# An antibody Fv against a basic surface of Q0ATU2

The binder covers a surface rich in lysine and arginine on its target, the protein with UniProt accession Q0ATU2. The surface takes in a short strand, nearby loops, a helix and the tail that follows it.

Target sequence: MLDKKARIRTSREYRNVFEKGKRLSGRFLIIYYVENALDNNRFGFITNKKIGMAVIRNRIKRQLRAIVREYQGQVKNKHDIVLVARAGIGKSSFEGMEKDYIAIMKKAGLFARNANKID

Starting heavy-chain and light-chain variable domains: VH: QVQLVQSGAEVKKPGASVKVSCKASGYTFTSWDINWVRQATGQGLEWMGWMNPDSGDTGYAQKFQGRVTMTRNTSISTAYMELSSLRSEDTAVYYCARDLGYDSGEFYFDYWGQGTTVTVSS VL: QSVLTQPPSVSAAPGQKVTISCSGSSSNIGSNYVSWYQQLPGTAPKLLIYDNNKRPSGIPDRFSGSKSGTSATLGITGLQTGDEADYYCGTWDSSLSAGYVFGGGTKLTVL

This is the structural model for those sequences.
């Protein structure tokens, strides 16, 4: 589970990332990211109704949180990062989402050293 | 069958710009990134950057920031690399290559264009 | 001064075996999978090995790859004169200037 201080919580915080941040698209995910003034990273997750019914959207959100938690120690600090699920994500596997996340985070330059999965 | 077919050789003077094209066929152009790699005569491969044809997103090697622009026209499945303020050191063969990183989380180039020779001479 | 270090050249007789090393750091080979490319004279590079040790369709099994720590190795057995080429390792580098990096290349001569 992500710590409370590692969450983007308010509409204003989300809007700041969308308006001021950079955007990169993968196959299943879009990330928006911006430097923050904190000592830590914060993560937000968006699944819209195009993804599917609430059960499906909640499953995807849980899977994305698990992926972010697994790699969060490798993310460069002081960033607000929003993951937006693309419409096709419902057809992906957990491994497919994970590979997509790794690829876009590497392309964004947001991983520090040792970007591989922590054992 | 996947193919990447590049535009023909270019001769340019220092200070000019060059725009190389790379036409893709045999796959869904917007599904994977195009990367650009160059090679000076008798030298190794040098990565220049990536471009996502779906979004138009790019990432450039630091060495080329401010001089390179990578674009595409999705209606004709064609990627472009433009390099400005050319110098003699930019004389090289320029390759486009397809990147499958989204499928694996790791980057490698499975198909390459034939190369475009750019000569910069006074 | 390539980020990844390869020997400039290697040679062996037809039928023999050769290995080509690629040495990097924790920010590249230590953190990312390695690919190998073959460049025959006058041609574009061709993918030979991906994900450290996997071969694309059409690459014979006498080409092999491995990775240990911050180093990778390309192995070629049953050398043929058609294997004379330049060989490049490549991987992602997650350092401050994140991007893809190649080795300096190794020229293989089949004597």
């Amino acid at each position: 589970m992500l710590d409370k201080k590692a969450r983007i919580r308010t509409s204003r915080e989300y809007r700041n990332v969308f308006e001021k941040g950079k955007r990169l698209s993968g196959r299943f995910l879009i990330i928006y990211y911006v430097e923050n003034a904190l000592d830590n990273n914060r993560f937000g997750f968006i699944t819209n109704k195009k993804i599917g019914m609430a059960v499906i959207r909640n499953r995807i959100k849980r899977q994305l949180r698990a992926i972010v938690r697994e790699y969060q120690g490798q993310v460069k600090n002081k960033h607000d990062i929003v993951l937006v699920a693309r419409a096709g994500i419902g057809k992906s596997s957990f491994e497919g989402m994970e590979k997509d996340y790794i690829a876009i985070m590497k392309k964004a330059g947001l991983f520090a050293r040792n970007a591989n999965k922590i054992d | 069958q996947v193919q990447l077919v590049q535009s023909g050789a270019e001769v340019k003077k220092p200070g000019a710009s060059v725009k190389v094209s790379c036409k893709a066929s045999g796959y869904t152009f917007t599904s994977w990134d195009i990367n650009w790699v160059r090679q000076a005569t008798g030298q190794g491969l040098e990565w220049m950057g990536w471009m996502n044809p779906d979004s138009g997103d790019t990432g450039y090697a630091q060495k080329f920031q401010g001089r390179v622009t990578m674009t595409r026209n999705t209606s004709i499945s064609t990627a472009y690399m433009e390099l400005s303020s050319l110098r003699s050191e930019d004389t090289a063969v320029y390759y486009c290559a397809r990147d499958l990183g989204y499928d694996s989380g790791e980057f490698y180039f499975d198909y390459w264009g034939q190369g475009t020779t750019v000569t910069v001479s006074s | 001064q390539s980020v990844l270090t390869q020997p400039p050249s290697v040679s062996a007789a037809p039928g023999q075996k050769v290995t080509i090393s690629c040495s990097g750091s924790s920010s590249n080979i230590g953190s990312n999978y390695v690919s190998w490319y073959q460049q025959l004279p006058g041609t574009a590079p061709k993918l030979l090995i991906y994900d450290n040790n996997k071969r694309p369709s059409g690459i014979p099994d006498r080409f092999s790859g491995s990775k240990s720590g911050t180093s990778a190795t390309l192995g070629i057995t049953g050398l043929q004169t058609g294997d004379e080429a330049d060989y490049y390792c490549g991987t992602w580098d997650s350092s401050l200037s994140a991007g893809y990096v190649f080795g300096g290349g190794t020229k293989l001569t089949v004597l």

Numbering runs sequentially along each chain and follows no antibody scheme. All structures and changes in binding described here are computed, not measured.

The target's strand carries Arg23, Leu24 and Ser25, with Arg27 and Arg86 in loops. Its helix presents Lys99, Ala103, Lys106 and Lys107, and its tail includes Phe111 to Lys117. Each variant is compared with the baseline, the best design up to that point.

## The heavy-chain and light-chain rims

Variant 1. How do heavy-chain W32Y and S104Y affect recognition of the target?

Prediction: Recognition improves slightly, and both changes enter the baseline. Heavy-chain Trp32 in CDR-H1 rests against target Arg27. The smaller tyrosine only grazes it, while the backbone of heavy-chain Ser31 gains a hydrogen bond to that arginine. Heavy-chain position 104 in CDR-H3 just brushes target Lys99 with either side chain. The new bond may help, but the changes are not tested apart.

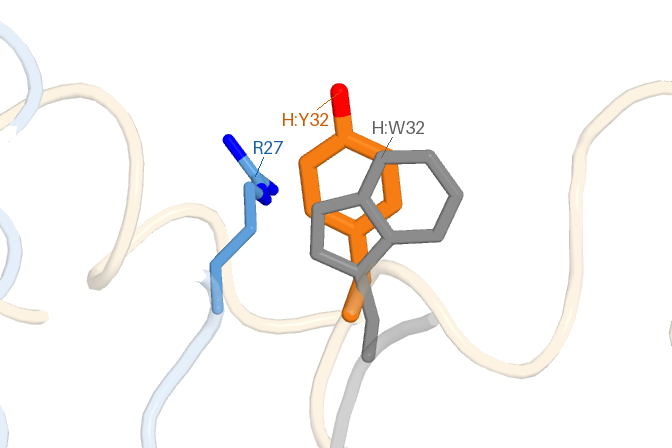
Heavy-chain W32Y beside target Arg27, with the old side chain gray, the new one orange and the target's residues blue. These views use one predicted model apiece and draw its polar contacts as dashes; the text follows the consensus of the predictions, so the two can differ.

Variant 2. Are light-chain S31N and A98S likely to harm binding?

Prediction: No, they are likely neutral, and the baseline stands. Light-chain Ser31 in CDR-L1 hydrogen-bonds with target Asn114 and Asn116. Asparagine bonds with Asn114 and leans on target Arg113, but loses the Asn116 link. Light-chain position 98 stays marginal, and light-chain Ser94 gains contact with target Ala112. This looks like an even trade along the tail.

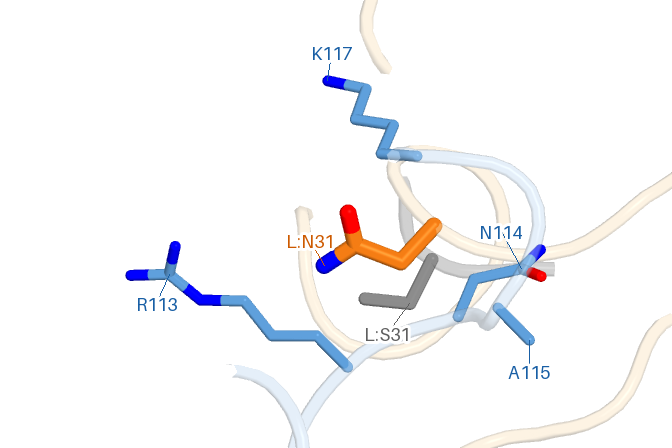
Light-chain S31N with target Arg113, Asn114, Ala115 and Lys117.

## Acidic side chains facing the helix and strand

Variant 3. Is heavy-chain Y104S with E106T affinity-enhancing, affinity-reducing or neutral?

Prediction: Neutral, so neither change is kept. Heavy-chain Glu106 in CDR-H3 forms a salt bridge with target Lys106 and a hydrogen bond to target Asn116. Threonine, short and uncharged, makes neither, and heavy-chain position 104 remains peripheral. New hydrogen bonds may compensate: heavy-chain Tyr102 reaches target Ser25, and light-chain Ser31 reaches target Arg113 and Asn114.

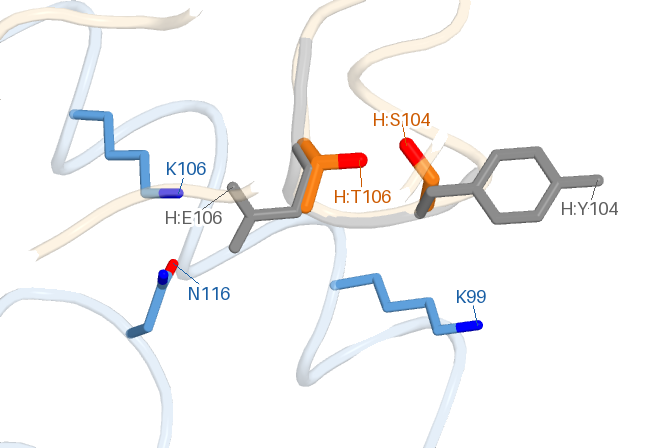
Heavy-chain E106T and Y104S with target Lys99, Lys106 and Asn116.

Variant 4. Do heavy-chain D57S and Y104S make a better binder?

Prediction: No, it is much the same, and the baseline holds. Heavy-chain Asp57 in CDR-H2 pairs with the charge of target Arg23, lies against Leu24 and bonds to the Ser25 backbone. Serine instead bonds to the Arg23 backbone. Nearby, heavy-chain Asn52 gains contact with target Leu24, and heavy-chain Asp54 bonds to target Ser25. These gains may offset losing both the salt bridge and the bond from heavy-chain Ser31 to target Arg27.

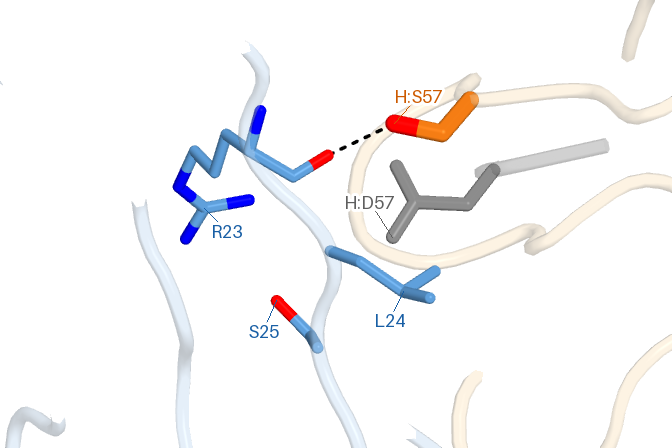
Heavy-chain D57S with target Arg23, Leu24 and Ser25.

Variant 5. What do heavy-chain D57H and Y104S do to recognition?

Prediction: Recognition suffers slightly, and the changes are dropped. Histidine lies against target Arg23 and Leu24 but lacks aspartate's salt bridge and backbone bond. Variant 4 differs only at this position, which suggests that a small side chain able to bond to the strand's backbone suits it better than a ring.

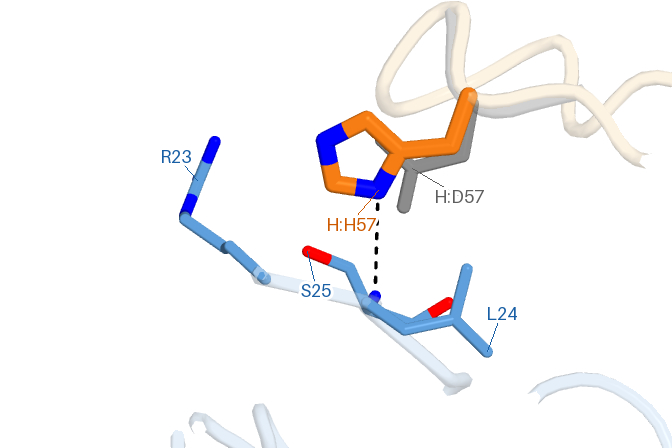
Heavy-chain D57H with target Arg23, Leu24 and Ser25.

## In and around the heavy-chain contact loops

Variant 6. Are heavy-chain N35S and Y104S likely to be harmful?

Prediction: Yes, likely very harmful, so the baseline stays. Heavy-chain Asn35 has no stable contact with the target, yet the variant cannot be placed reliably. Y104S is tolerated in other variants, so suspicion falls on N35S. The contacts do not explain the loss; Asn35 may support the binding loops from within.

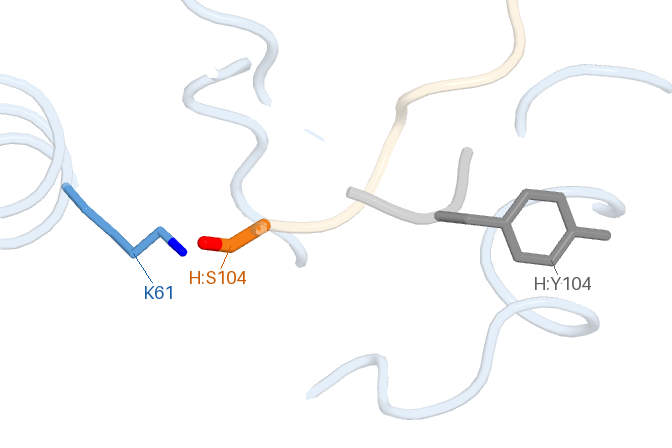
Heavy-chain Y104S near target Lys61, with the baseline superposed on the variant.

Variant 7. How would you classify the effect of heavy-chain Y104S and Y108W on affinity?

Prediction: Slightly affinity-enhancing. The baseline now differs from the start by heavy-chain W32Y and Y108W. The restored heavy-chain Ser104 skims target Lys99 as tyrosine does, and neither ring at heavy-chain position 108 holds a target contact. The contacts leave the gain unexplained, though tryptophan might steady CDR-H3.

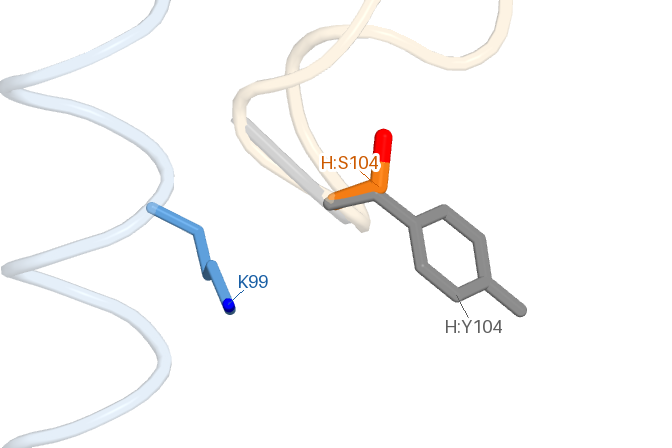
Heavy-chain Y104S beside target Lys99.

Variant 8. Do heavy-chain G59T and W108Y improve the binder?

Prediction: No, they make it slightly worse and are not kept. Heavy-chain Gly59 in CDR-H2 has no lasting target contact, and threonine only just reaches target Lys107. The decline could reflect added bulk, the loss of heavy-chain Trp108, or both.

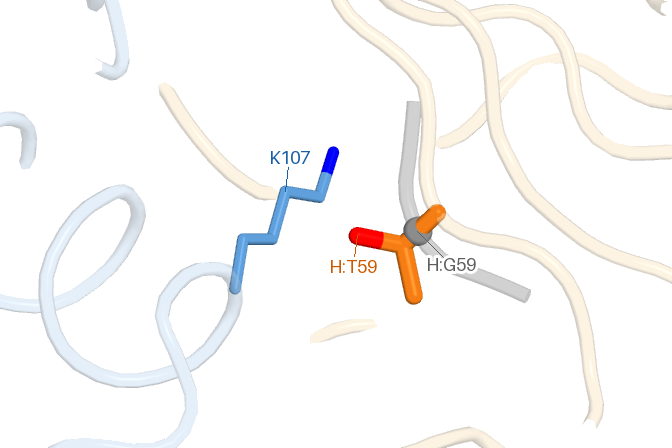
Heavy-chain G59T beside target Lys107.

Variant 9. How does recognition respond to heavy-chain L100Y and W108Y?

Prediction: It suffers slightly, leaving the baseline in place. Neither CDR-H3 position engages the target steadily, before or after. Heavy-chain Tyr102 gains a bond to the backbone of target Ser25, and light-chain Tyr33 meets target Asn116, so added contacts need not mean a better design. Losing heavy-chain Trp108 may again contribute.

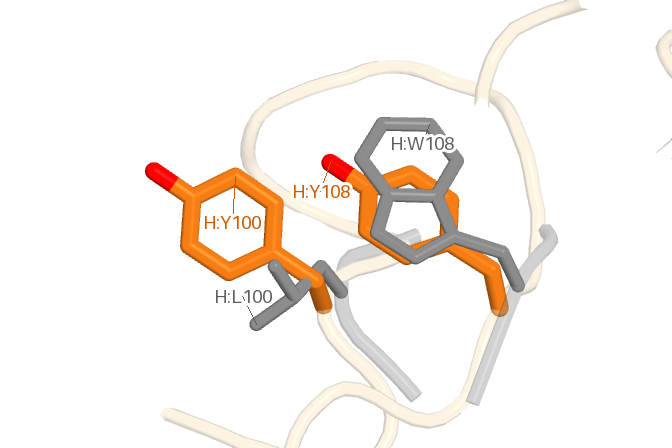
Heavy-chain L100Y and W108Y, with no target residue near enough to draw.

Variant 10. Is binding likely to be harmed by heavy-chain N52H and W108Y?

Prediction: Yes, likely severely, and the baseline is retained. Heavy-chain Asn52 in CDR-H2 hydrogen-bonds to the backbone of target Ser25, whereas the variant has no trustworthy bound arrangement. Other variants with W108Y lose little, which points to N52H. A bulkier ring may be unable to match the amide's fit against the strand.

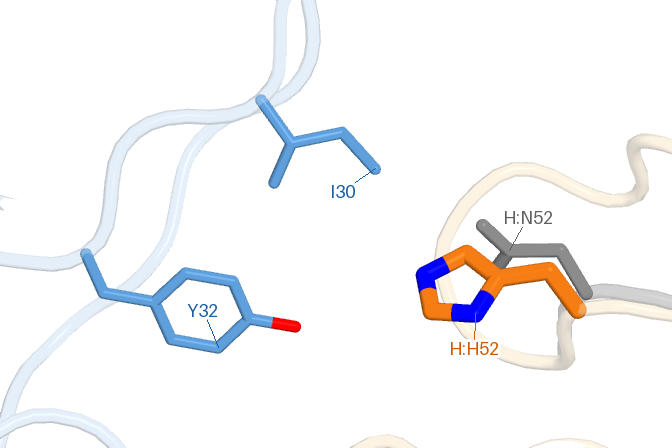
Heavy-chain N52H near target Ile30 and Tyr32, with the baseline superposed on the variant.

## The helix lysines and the adjoining tail

Variant 11. Do heavy-chain W108Y and light-chain S94T enhance affinity, reduce it or leave it alone?

Prediction: The pair is neutral and is not adopted. Light-chain Ser94 in CDR-L3 only skirts target Lys76, Phe111 and Ala112, while threonine bonds to the Ala112 backbone. Among other gains, light-chain Ser31 bonds to target Asn114 and light-chain Tyr33 meets target Lys117. A closer fit to the tail may balance the loss of heavy-chain Trp108.

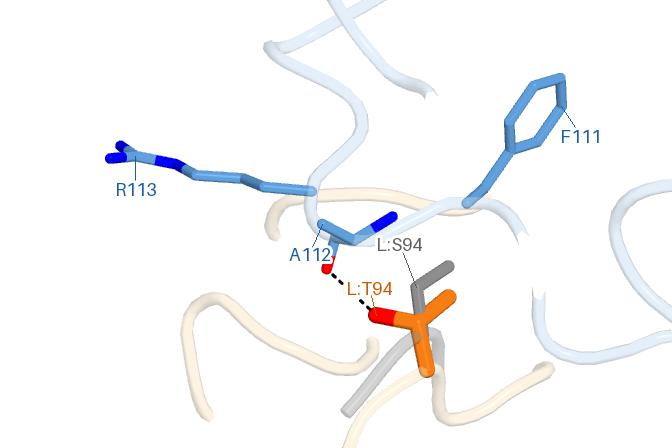
Light-chain S94T with target Phe111, Ala112 and Arg113.

Variant 12. Do heavy-chain D33W, D99T and E106Q make a better binder?

Prediction: No, a far worse one, which is discarded. Heavy-chain Asp33 and Asp99 form salt bridges with target Lys107, as heavy-chain Glu106 does with target Lys106. With these charges removed, no dependable complex emerges. Variant 3 tolerates losing Glu106, so the likelier cause is stripping Lys107 of its acidic partners, perhaps with crowding from tryptophan.

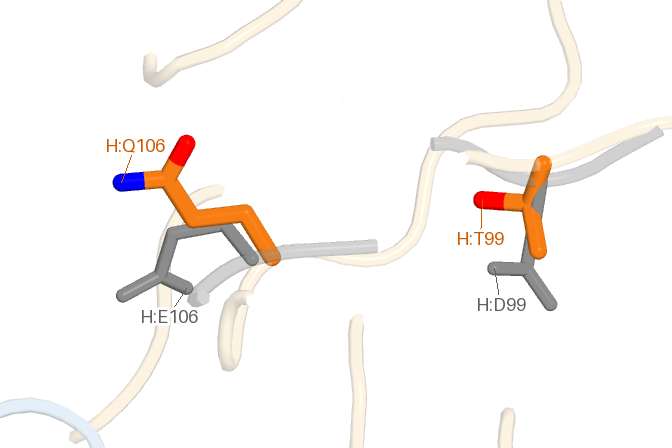
Heavy-chain E106Q and D99T, with the baseline superposed on the variant and no target residue near enough to draw.

Variant 13. What effect do heavy-chain W108Y and light-chain N32D and S94H have on recognition?

Prediction: Recognition improves slightly. The new baseline carries heavy-chain W32Y with light-chain N32D and S94H. Light-chain Asn32 hydrogen-bonds to target Lys106, and the similarly shaped but charged aspartate turns this into a salt bridge while also touching target Asn114.

Where serine makes only glancing contact, light-chain His94 nestles against target Lys106, Phe111, Ala112 and Arg113. It bonds to the Phe111 backbone, and its own backbone bonds to target Lys76. Light-chain Tyr33 also engages target Asn116. Either light-chain change could underlie the gain.

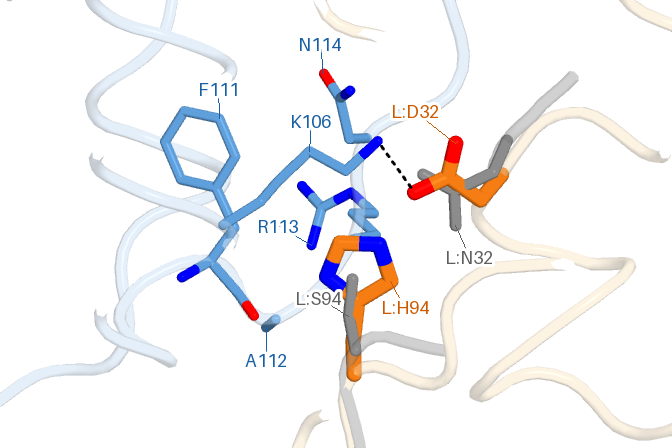
Light-chain S94H and N32D with target Lys106 and Phe111 to Asn114.

Variant 14. Are heavy-chain D33L, D54Q and D103Q with light-chain H94W likely to harm binding?

Prediction: Yes, likely by a large margin, and none is kept. Heavy-chain Asp33, Asp54 and Asp103 pair with target Lys107, Arg86 and Arg27 respectively, and light-chain His94 fits against the tail. The variant's position on the target is uncertain. Lost charge complementarity is a plausible cause, though tryptophan's bulk may add to it.

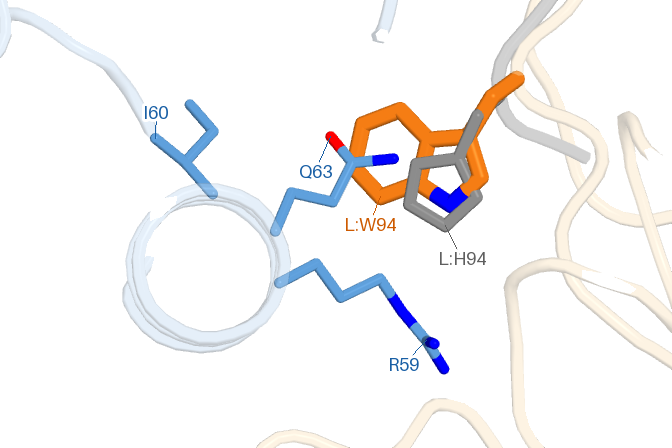
Light-chain H94W near target Arg59, Ile60 and Gln63, with the baseline superposed on the variant.

Variant 15. Is heavy-chain F107Y with light-chain W92N and H94M affinity-enhancing, affinity-reducing or neutral?

Prediction: Strongly affinity-reducing, so the baseline remains. Heavy-chain Phe107 and light-chain Trp92 press against target Lys106 and Lys107, and the phenylalanine also covers target Ala103. Such rings suit the long hydrocarbon stems of lysines. The variant finds no convincing fit, perhaps because this aromatic cover is disrupted, although it also gives up light-chain His94 and no change is isolated.

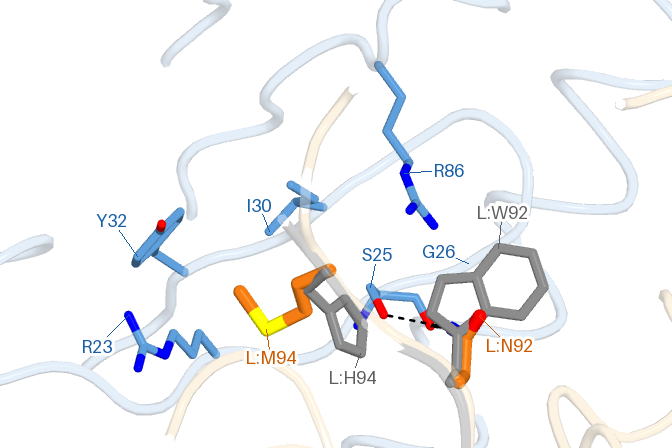
Light-chain H94M and W92N near target Arg23, Ser25, Tyr32 and Arg86, with the baseline superposed on the variant.

Variant 16. Does heavy-chain L100S with light-chain H94S and L96Y give a better binder?

Prediction: No, it is essentially no different, and the baseline holds. Light-chain Ser94 exchanges histidine's broad contact for a touch and a hydrogen bond at target Arg113, and neighbouring bonds to target Lys76, Asn114 and Asn116 disappear. Light-chain position 96 still grazes Lys76, and heavy-chain position 100 stays unengaged. The contacts do not show why these losses cost so little.

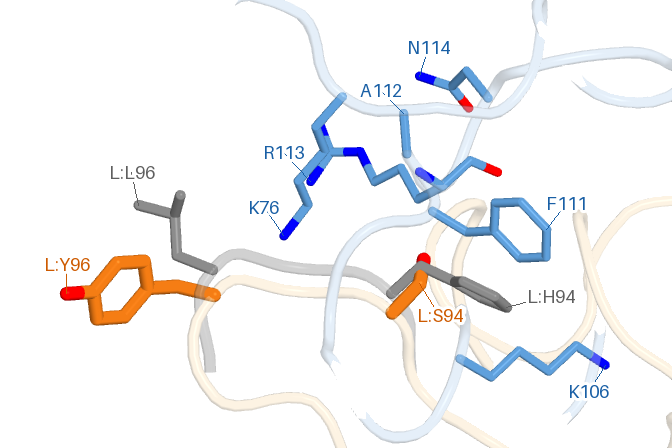
Light-chain H94S and L96Y with target Lys76, Lys106 and Phe111 to Asn114.

Variant 17. How do heavy-chain L100V and E106T with light-chain S31A and H94S affect recognition?

Prediction: Recognition improves slightly, and all four changes enter the baseline. Heavy-chain Thr106 gives up the salt bridge to target Lys106, and light-chain Ser94 keeps only faint contact where histidine fits closely. Light-chain Ala31 loses serine's contact with target Arg113 but still bonds to target Asn114 through its backbone, which needs no hydroxyl. Heavy-chain Val100, like leucine, has no settled target contact.

These contacts do not account for the gain. Light-chain Asp32 still pairs with target Lys106, which may make the glutamate easy to spare.

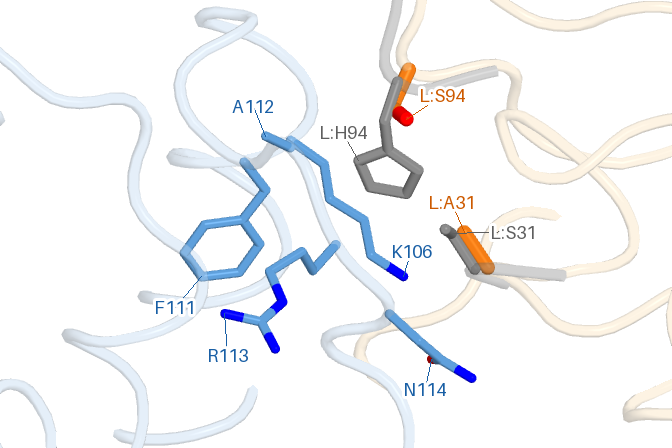
Light-chain H94S and S31A with target Lys106 and Phe111 to Asn114.

## The whole interface

Variant 17 is the best design overall. It differs from the start by heavy-chain W32Y, L100V and E106T and light-chain S31A and N32D. Although each accepted step is slight, it is predicted to bind far better than the starting design, and its interface is modelled with confidence.

Final sequences: VH: QVQLVQSGAEVKKPGASVKVSCKASGYTFTSYDINWVRQATGQGLEWMGWMNPDSGDTGYAQKFQGRVTMTRNTSISTAYMELSSLRSEDTAVYYCARDVGYDSGTFYFDYWGQGTTVTVSS VL: QSVLTQPPSVSAAPGQKVTISCSGSSSNIGADYVSWYQQLPGTAPKLLIYDNNKRPSGIPDRFSGSKSGTSATLGITGLQTGDEADYYCGTWDSSLSAGYVFGGGTKLTVL

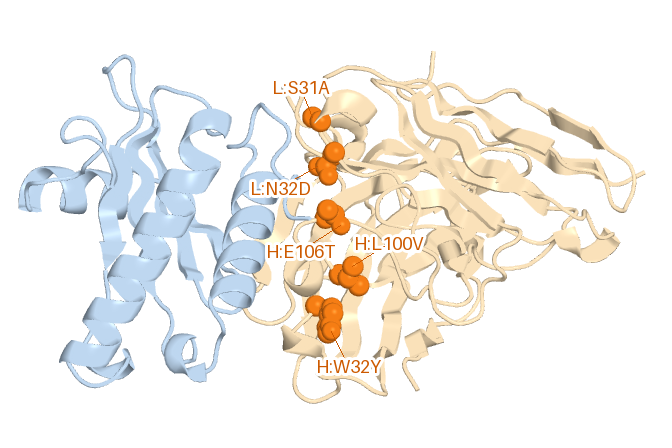
The final complex, with the target pale blue, the binder pale orange and side chains that differ from the start as orange spheres.

The predictions favor acidic side chains facing the target's positive charges. Heavy-chain Asp33 and Asp99 meet target Lys107, heavy-chain Asp54 meets target Arg86, heavy-chain Asp103 meets target Arg27, and light-chain Asp32 meets target Lys106. Aromatic rings accompany them: heavy-chain Trp50, Tyr102 and Phe107 and light-chain Trp92 cover the surface from strand to helix.

Along the strand, small hydrogen-bonding side chains are favored, with asparagine at heavy-chain position 52 and aspartate or serine at 57. The tail is more permissive, accepting serine, asparagine or alanine at light-chain position 31 and serine, threonine or histidine at 94. Heavy-chain position 106 need not be acidic.

The predictions argue against removing several of the interface acids together, disturbing the rings over the helix lysines, or placing histidine against the strand. They also favor keeping heavy-chain Asn35, despite its lack of a stable target contact. Since every variant combines changes, these preferences for single positions remain inferences.